Designing a minibinder against a DUF6641 family protein from Methylopumilus

Target sequence: MSTLTSLKLTNATKPTSIPVIQQKRNKLTTKIWEQIQLAEAQASGGTYASKRFKTITTADGDRKTVELEKRVRPWWFTNEEGKICVAVKYGSKAIHLAKDKTAVELGSKDELVNTLKVLKSAIELGELDQEIEKASGTIRARFTK

Starting binder sequence: EESIREFLEEYLEFLERFEDIIFILYEEVEENPSPEGEEILQYLEDIYDDAETEFEDMVYEYQ

Backbone model:
């Protein structure tokens, strides 16, 4: 009974929603996961597309779920020196990974999947939160002007 | 509060219509490939990605 006095007791309850920054991280890591799927598919000579499900009402009044495929555009490119580079995109814009740096240069395409996994982990750990918020603000300004 | 929700519902409807246009253009570019068609497709996809991102960010902030 008295053993509870050694604990820091609180009246906190489990939150009903996750923080906004965590939701932005989750959105971005989902996009990186899609990039990993695309990279792995290309390595084995296949393809990958994002799947979307849409519920429509037929002429007879029935509800039907249809599967739509949205292409996934690669976040990697070949620069002027012939090197493969990969960026992290928030919306359509590459975010800064360091001051004045918006891409990772690869030694070969073989490094692509592992590099994407490193980037995913960095986001999960919050290392890019400031750059995510900057990118979010830049996109908002574009639509409010 | 209510007007923000109505705005977001209209925004979502716009995104759905915009995505339909992108699907139509994608199929046209796939059937009749050209550098000009691909450039237009990518330009629209960039705008859509930004609009979708801003929509999602607004939803996170107004929940």
């Amino acid at each position: 009974m008295s053993t509870l006095t050694s604990l820091k007791l609180t009246n906190a309850t489990k939150p009903t929603s996750i923080p906004v920054i965590q939701q932005k991280r989750n959105k971005l890591t989902t996009k990186i996961w899609e990039q990993i799927q695309l990279a792995e598919a290309q390595a084995s000579g296949g393809t990958y597309a994002s799947k979307r499900f849409k519920t429509i009402t037929t002429a007879d009044g029935d509800r039907k779920t249809v599967e739509l495929e949205k292409r996934v555009r690669p976040w990697w490119f070949t620069n002027e020196e012939g090197k493969i580079c990969v960026a992290v995109k928030y919306g359509s814009k590459a975010i800064h990974l360091a001051k004045d740096k918006t891409a990772v240069e690869l030694g070969s395409k073989d490094e692509l999947v592992n590099t994407l996994k490193v980037l995913k982990s960095a986001i999960e750990l919050g290392e890019l939160d400031q750059e995510i918020e900057k990118a979010s603000g830049t996109i908002r300004a574009r639509f409010t002007k | 509060e209510e007007s923000i929700r109505e705005f977001l519902e209209e925004y979502l409807e716009f995104l759905e219509r915009f995505e339909d246009i992108i699907f139509i253009l994608y199929e046209e570019v796939e059937e009749n490939p050209s550098p000009e068609g691909e450039e237009i497709l990518q330009y629209l996809e960039d705008i859509y990605d930004d609009a979708e991102t801003e929509f999602e960010d607004m939803v996170y902030e107004y929940q």

Every structure and binding outcome here is a computed prediction, and none has been checked by experiment.

With the starting binder as the reference, what does Y26E + T53I + E54Q + Y60D do in round 1? Predicted binding is much weaker. On the binder's second helix, I53 loses threonine's backbone hydrogen bond to target K27, Q54 cannot keep the salt bridge to target R140, and D60 gives up tyrosine's packing on target V20 and K24. New salt bridges, from E26 to target R71 and D60 to target K27, apparently fail to compensate.

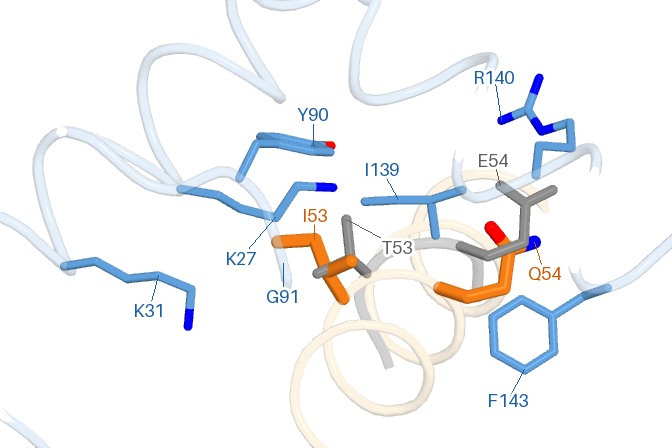
T53I and E54Q near target K27, Y90 and R140, with old side chains gray, new ones orange and target residues blue. The close-ups each come from a single predicted structure, whose polar contacts are dashed; the text counts only contacts that most of the models share.

How does E38Q + A51L + E54D + E56R fare in round 2? The calculation strongly disfavors it. Q38 loses the salt bridge to target R71, the shorter D54 no longer pairs with target R140, and R56 puts a positive charge where glutamate paired with target K27. L51, though larger than alanine, only grazes target F143. Lost charge pairing is a plausible common cause.

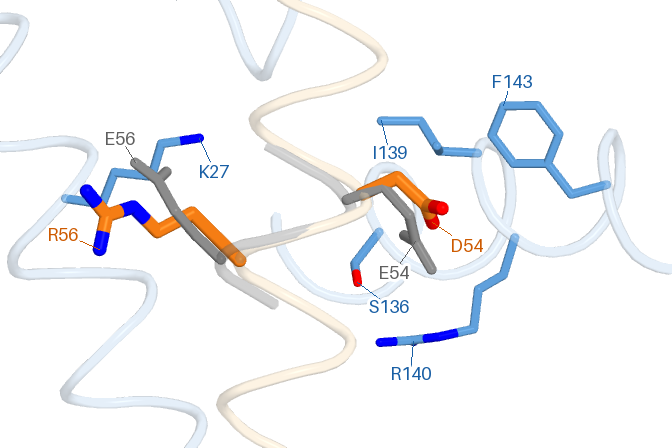
E54D and E56R with target K27, R140 and F143.

What follows from E45R + T53H + E56Q + D57L in round 3? This variant is far less likely to bind, by the model, which cannot place it reliably. In the reference, E45 pairs with target R71 and R73, while E56 and D57 pair with target K27, next to T53. Stripping these acids from such a positive surface, and adding an arginine, probably spoils the charge match.

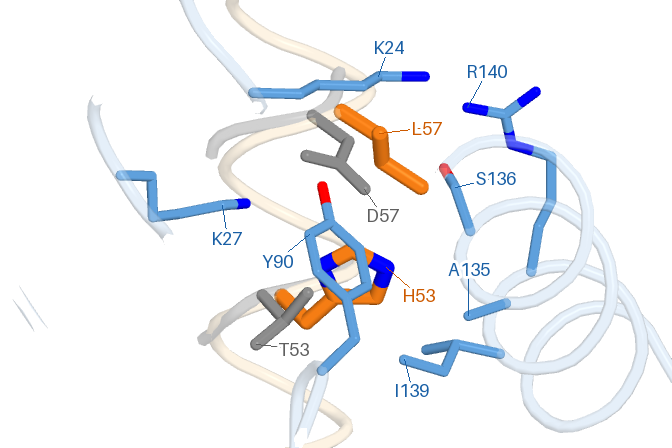
D57L and T53H overlaid on the reference pose, near target K24, K27 and Y90.

Round 4 tries F23D + E52D + E54R + E61R, with what result? Predicted binding is far weaker, and no trustworthy complex emerges. F23 had rested on target L68, and E52 made little contact. The likelier trouble is that E54 and E61 both paired with target R140, which arginines would be expected to repel.

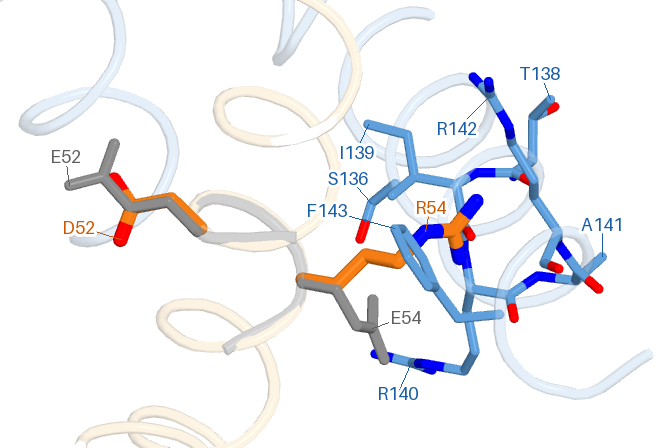
E54R and E52D overlaid on the reference pose, near target I139, R140 and F143.

Where does Q42E + E45Q + D46N + E54L lead in round 5? The calculation disfavors it. Q45 and N46 still hydrogen-bond to target R73, but neutral amides cannot keep the acids' salt bridges, and E42 finds no lasting partner. L54 preserves packing on target R140 and F143 without the charge pair. Neutralizing neighboring acids at R73 together may be the cost.

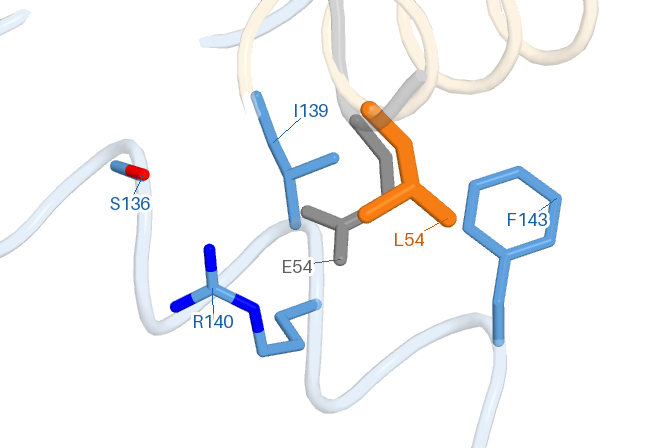
E54L with target I139, R140 and F143.

What happens with Y26F + T53I + E54R + E61A in round 6? Predicted binding is much weaker. F26 lies against target R71 as tyrosine did, but I53 again loses the backbone hydrogen bond to target K27. R54 brings a like charge close to target R140, and A61 abandons salt bridges with target K24 and R140, so this end of the second helix probably suffers most.

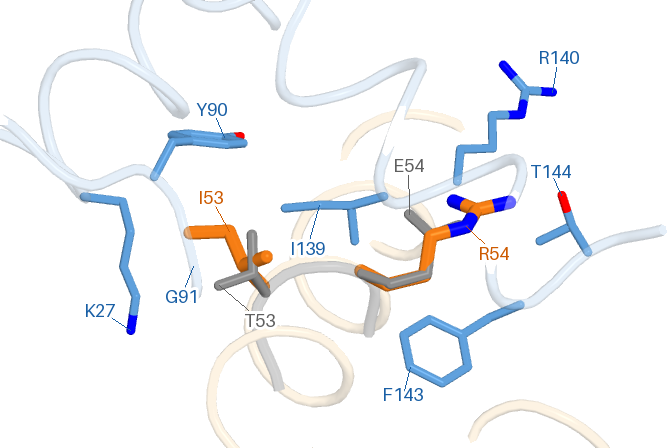
T53I and E54R with target K27, Y90, R140 and F143.

How does the model judge F23Y + Q42K + D46W + E54S in round 7? It finds the variant much less likely to bind. Y23 keeps the contact with target L68, and position 42 remains marginal. W46 still lies on target S92 but cannot form aspartate's salt bridge with target R73, while the small S54 only brushes target R140 and F143. Those losses could explain the drop.

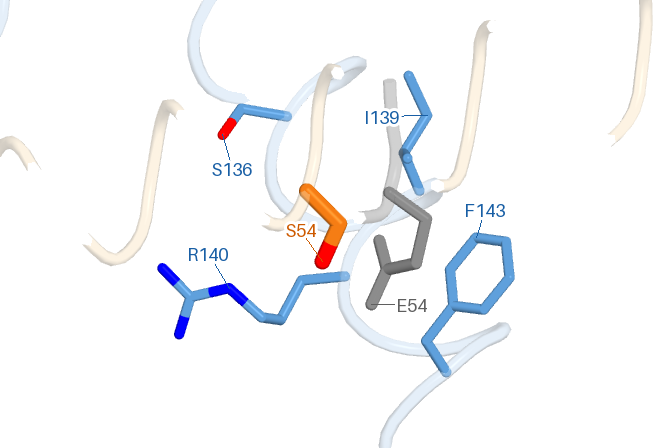
E54S with target I139, R140 and F143.

What comes of L12K + E19Y + F23L + E45Q in round 8? Predicted binding is stronger, and this design becomes the reference. On the first helix, Y19 trades salt bridges with target R52 and K70 for packing against them and a hydrogen bond to the backbone of target R71. An aromatic ring can suit the long hydrocarbon stems of such basic residues. K12 adds a hydrogen bond to target T55, while binder E13 and E16 gain contacts with target R63, K54 and T55.

Meanwhile L23 makes only light contact, and Q45 stays against target R73 without a salt bridge. Better seating of the first helix may outweigh these losses, but no single change can be credited.

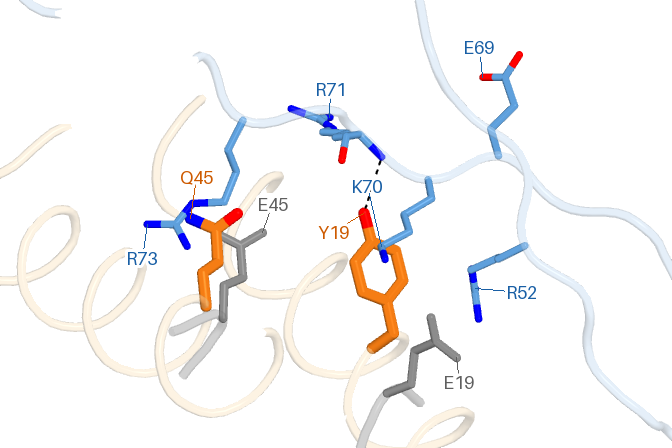
E19Y and E45Q with target R52, K70, R71 and R73.

What is the effect of Y19S + Y26F + Q45N + E56K in round 9? It is strongly disfavored by the calculation, which leaves its position on the target uncertain. Serine is too small to reproduce Y19's packing, and K56 reverses the charge that paired with target K27. Either could matter more than the modest trimming of Y26 and Q45, which lay on target R71 and R73.

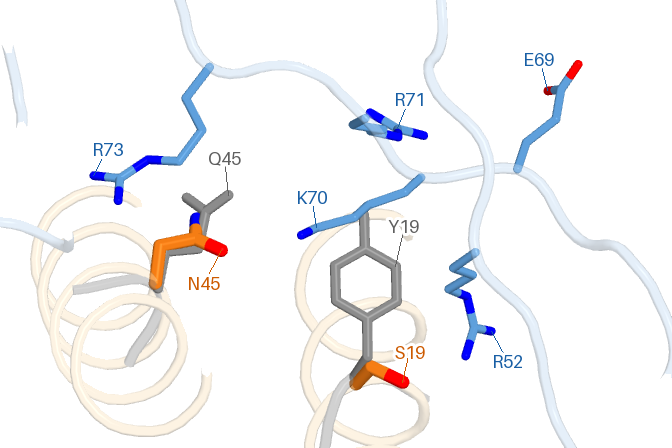
Y19S and Q45N overlaid on the reference pose, near target R52, K70, R71 and R73.

In round 10, how does Y48Q + D50N + E61Y + Q63Y compare with the reference? Predicted binding is far weaker, with no dependable arrangement of the chains. Binder positions 48 and 63 had little or no contact. D50, however, hydrogen-bonded to target S92 and paired with target K93 and R142, while E61 paired with target R140. Asparagine keeps aspartate's shape without its charge, so lost attraction is a reasonable suspect.

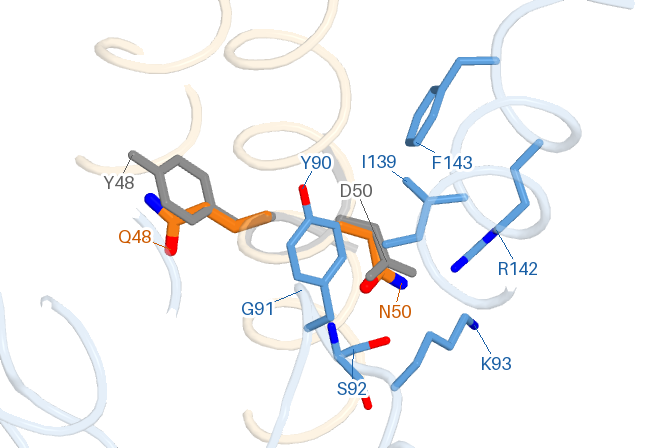
D50N and Y48Q overlaid on the reference pose, near target S92, K93 and R142.

What does round 11 yield with I47K + D49H + D50E + Y60F? The variant is far less likely to bind, by the model, and cannot be placed with confidence. H49 removes the acid that paired with target R73, and K47 adds positive charge near target R142. E50 keeps its charge but may be too long for the site at target S92. F60 lacks the hydroxyl of Y60, which hydrogen-bonded to the backbone of target I18.

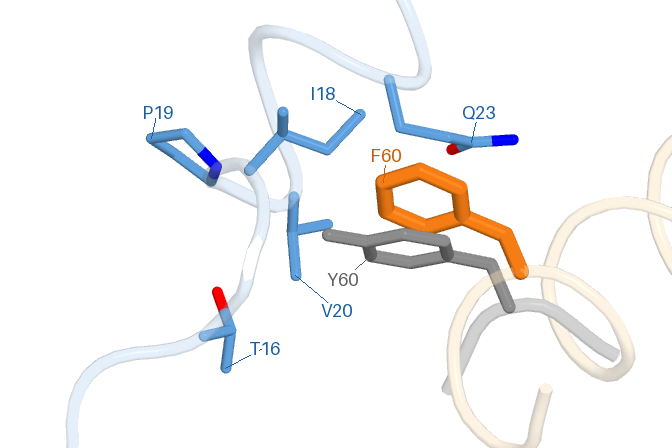
Y60F overlaid on the reference pose, near target I18, V20 and Q23.

How does K12E + Q45R + D46E + E56Q turn out in round 12? The calculation strongly disfavors it and settles on no reliable complex. R45 would put a positive charge beside target R73, where D46's salt bridge must now be made by a longer side chain. Q56 cannot form a salt bridge with target K27, and K12, which bonded to target T55, is replaced. Any of these may contribute.

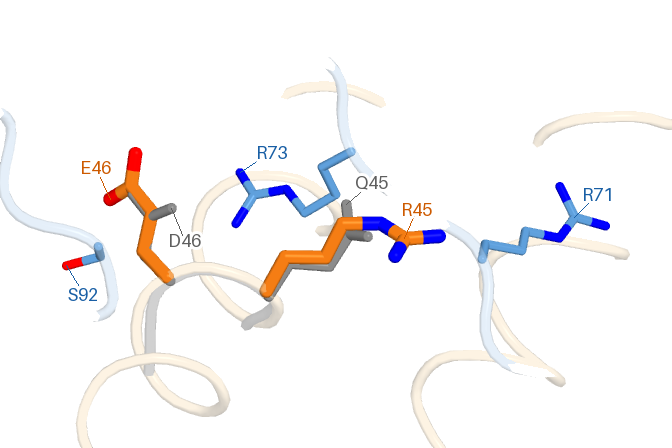
D46E and Q45R overlaid on the reference pose, near target R71, R73 and S92.

What does D20E + L23E + I47S + E56R bring in round 13? Predicted binding is much weaker, despite a new salt bridge from E23 to target R71 and a hydrogen bond from S47 to target R142. E20 keeps aspartate's pairing with target K54 but loses target R52. R56 forfeits the salt bridge to target K27, and binder T53's backbone hydrogen bond to that lysine also goes, again suggesting that K27 is a sensitive site.

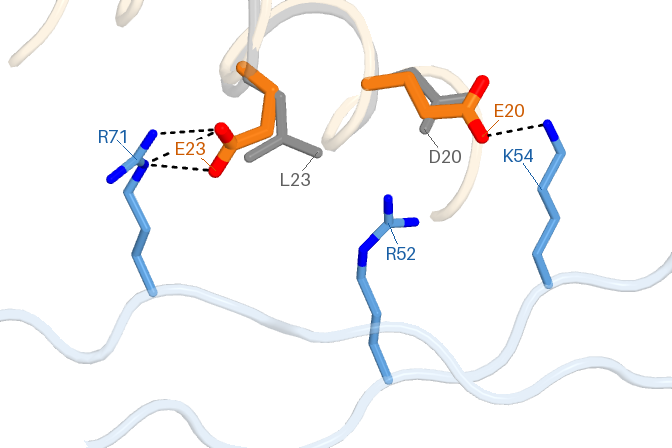
D20E and L23E with target R52, K54 and R71.

Round 14 applies E1S + Y26E + Q42E + E54L, so how does it compare? Predicted binding is about the same, and the reference stays. E26 adds a salt bridge to target R71, E42 loses glutamine's hydrogen bond to target R73, and position 1 remains off the interface. L54 packs on target R140 and F143 without a salt bridge. Gains and losses may cancel, but the charge at binder position 54 looks dispensable in this combination.

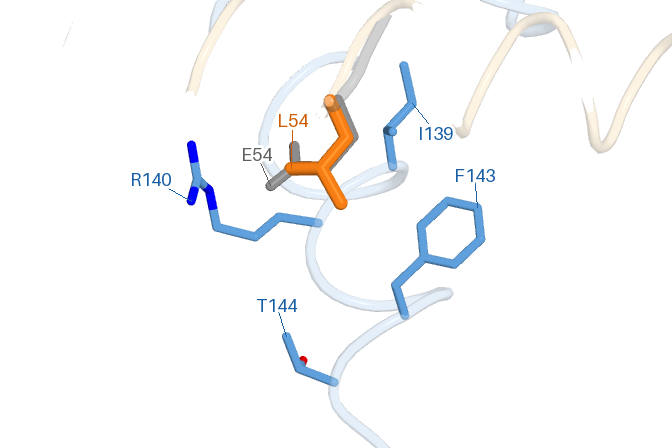
E54L with target I139, R140 and F143.

What is the outcome of Y26I + E30Q + E61M + Q63L in round 15? By the model, it is much less likely to bind. I26 scarcely reaches target R71, which tyrosine packed against, and Q30 drops its salt bridge to the same arginine. M61 loses the pairing with target R140, while position 63 stays out of contact. These losses bring little in return, which probably explains the result.

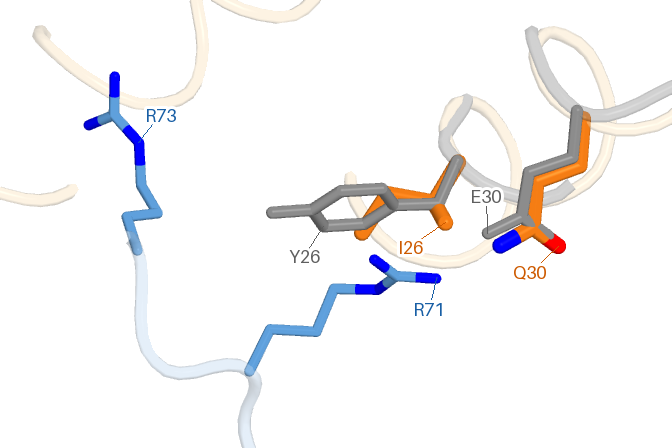
Y26I and E30Q with target R71 and R73.

Where does K12N + L23I + Q45L + D57M leave the design in round 16? Predicted binding is far weaker, and the binder sits differently on the target. I23 now meets target I56, V66 and L68, L45 moves from target R73 to K70, and N12 loses target T55. M57 packs against target K27 and Y90 but lacks aspartate's salt bridge and hydrogen bond to them. Those directional bonds may have helped fix the binder's position.

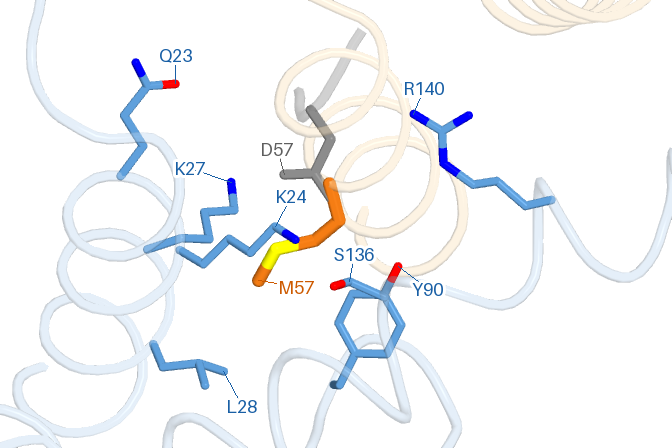
D57M with target K24, K27, L28 and Y90.

How does L23E + E30Q + T53S + Y60I perform in round 17? The calculation favors it, and it becomes the reference. E23 packs and pairs with target R71, as Q30 gives up its own salt bridge there. The smaller S53 sheds threonine's packing on target Y90 and G91, but keeps the backbone hydrogen bond to target K27 and adds another bond to it. I60 loses tyrosine's contacts with target I18 and lies on target V20, Q23 and K24, while binder E61 now pairs with K24.

L23E and E30Q each appeared earlier in strongly disfavored variants, so neither guarantees a gain. Together they may hand R71 to a better placed acid, though their effect is not separated from that of the other changes.

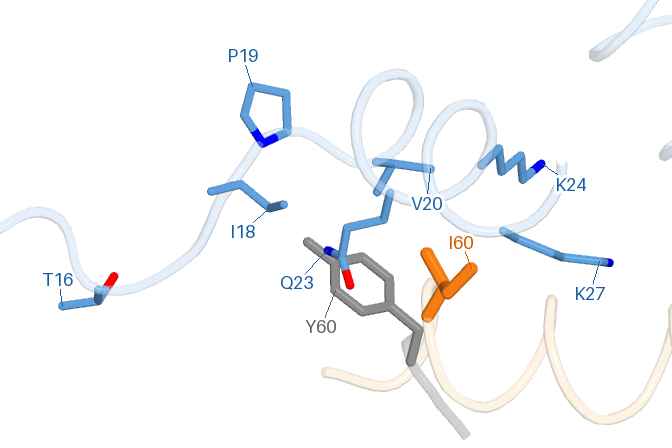
Y60I with target I18, V20, Q23 and K24.

What does D50L + E54A + E56M + M58N do in round 18? Predicted binding is far weaker, and the model offers no credible placement. Binder E54 and M58 had little or no contact in this reference. The likelier causes are L50, whose side chain cannot hydrogen-bond to target S92, and M56, which cannot form the salt bridge with target K27.

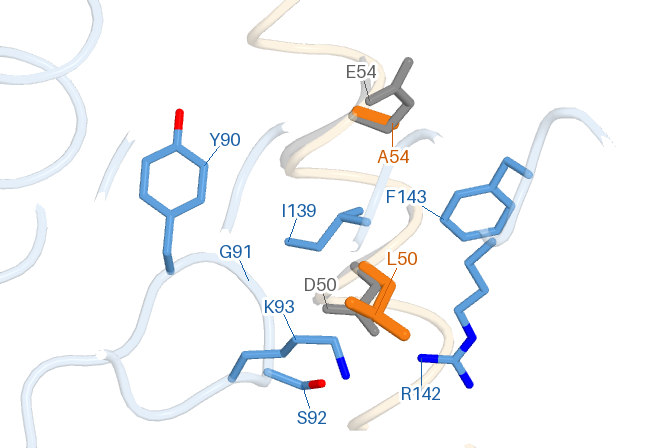
D50L and E54A overlaid on the reference pose, near target S92, I139 and F143.

The best design overall comes from round 17. It carries L12K + E19Y + F23E + E30Q + E45Q + T53S + Y60I relative to the start, with stronger predicted binding and a confidently modelled interface.

Final binder sequence: EESIREFLEEYKEFLERFYDIIEILYEEVQENPSPEGEEILQYLQDIYDDAESEFEDMVIEYQ

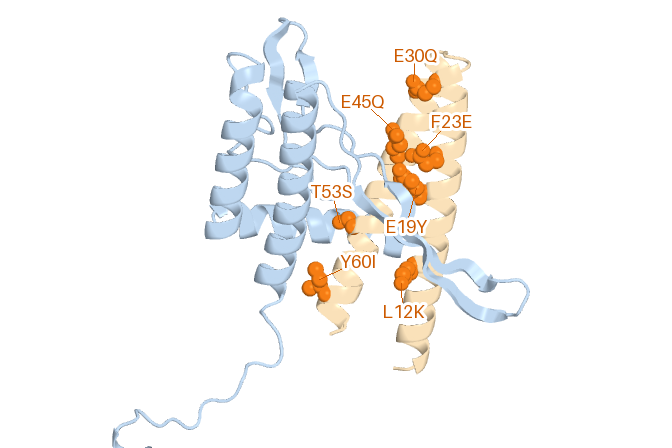
The whole final complex, with the target pale blue, the binder pale orange and side chains that differ from the start as orange spheres.

What does this target want from a binder? The predictions favor an acidic face set against its lysines and arginines, with packing in selected places. Since changes always came in groups, the preferences at single positions are inferences.

On the binder's second helix, the predictions favor aspartates at 46 and 49 for target R73, D50 for target S92, E56 and D57 for target K27, and E61 for target K24 or R140. Every variant that replaced one of these was disfavored. A small polar residue at 53 suits target K27, isoleucine at 60 fits against target V20, Q23 and K24, and glutamine serves at 45.

On the first helix, they favor tyrosine at 19 against target R52 and K70, supported by binder E13, E16 and D20 along the target's strands. Target R71 is best served by packing plus nearby acids, here binder E23, Y26 and E27.

The predictions argue against positive residues at binder positions 45, 54, 56 and 61, bulkier side chains at 53, and hydrophobic replacements for D50 or D57. Even lengthening an aspartate to glutamate at 20, 46 or 50 appeared only in disfavored variants, so reach may matter as well as charge.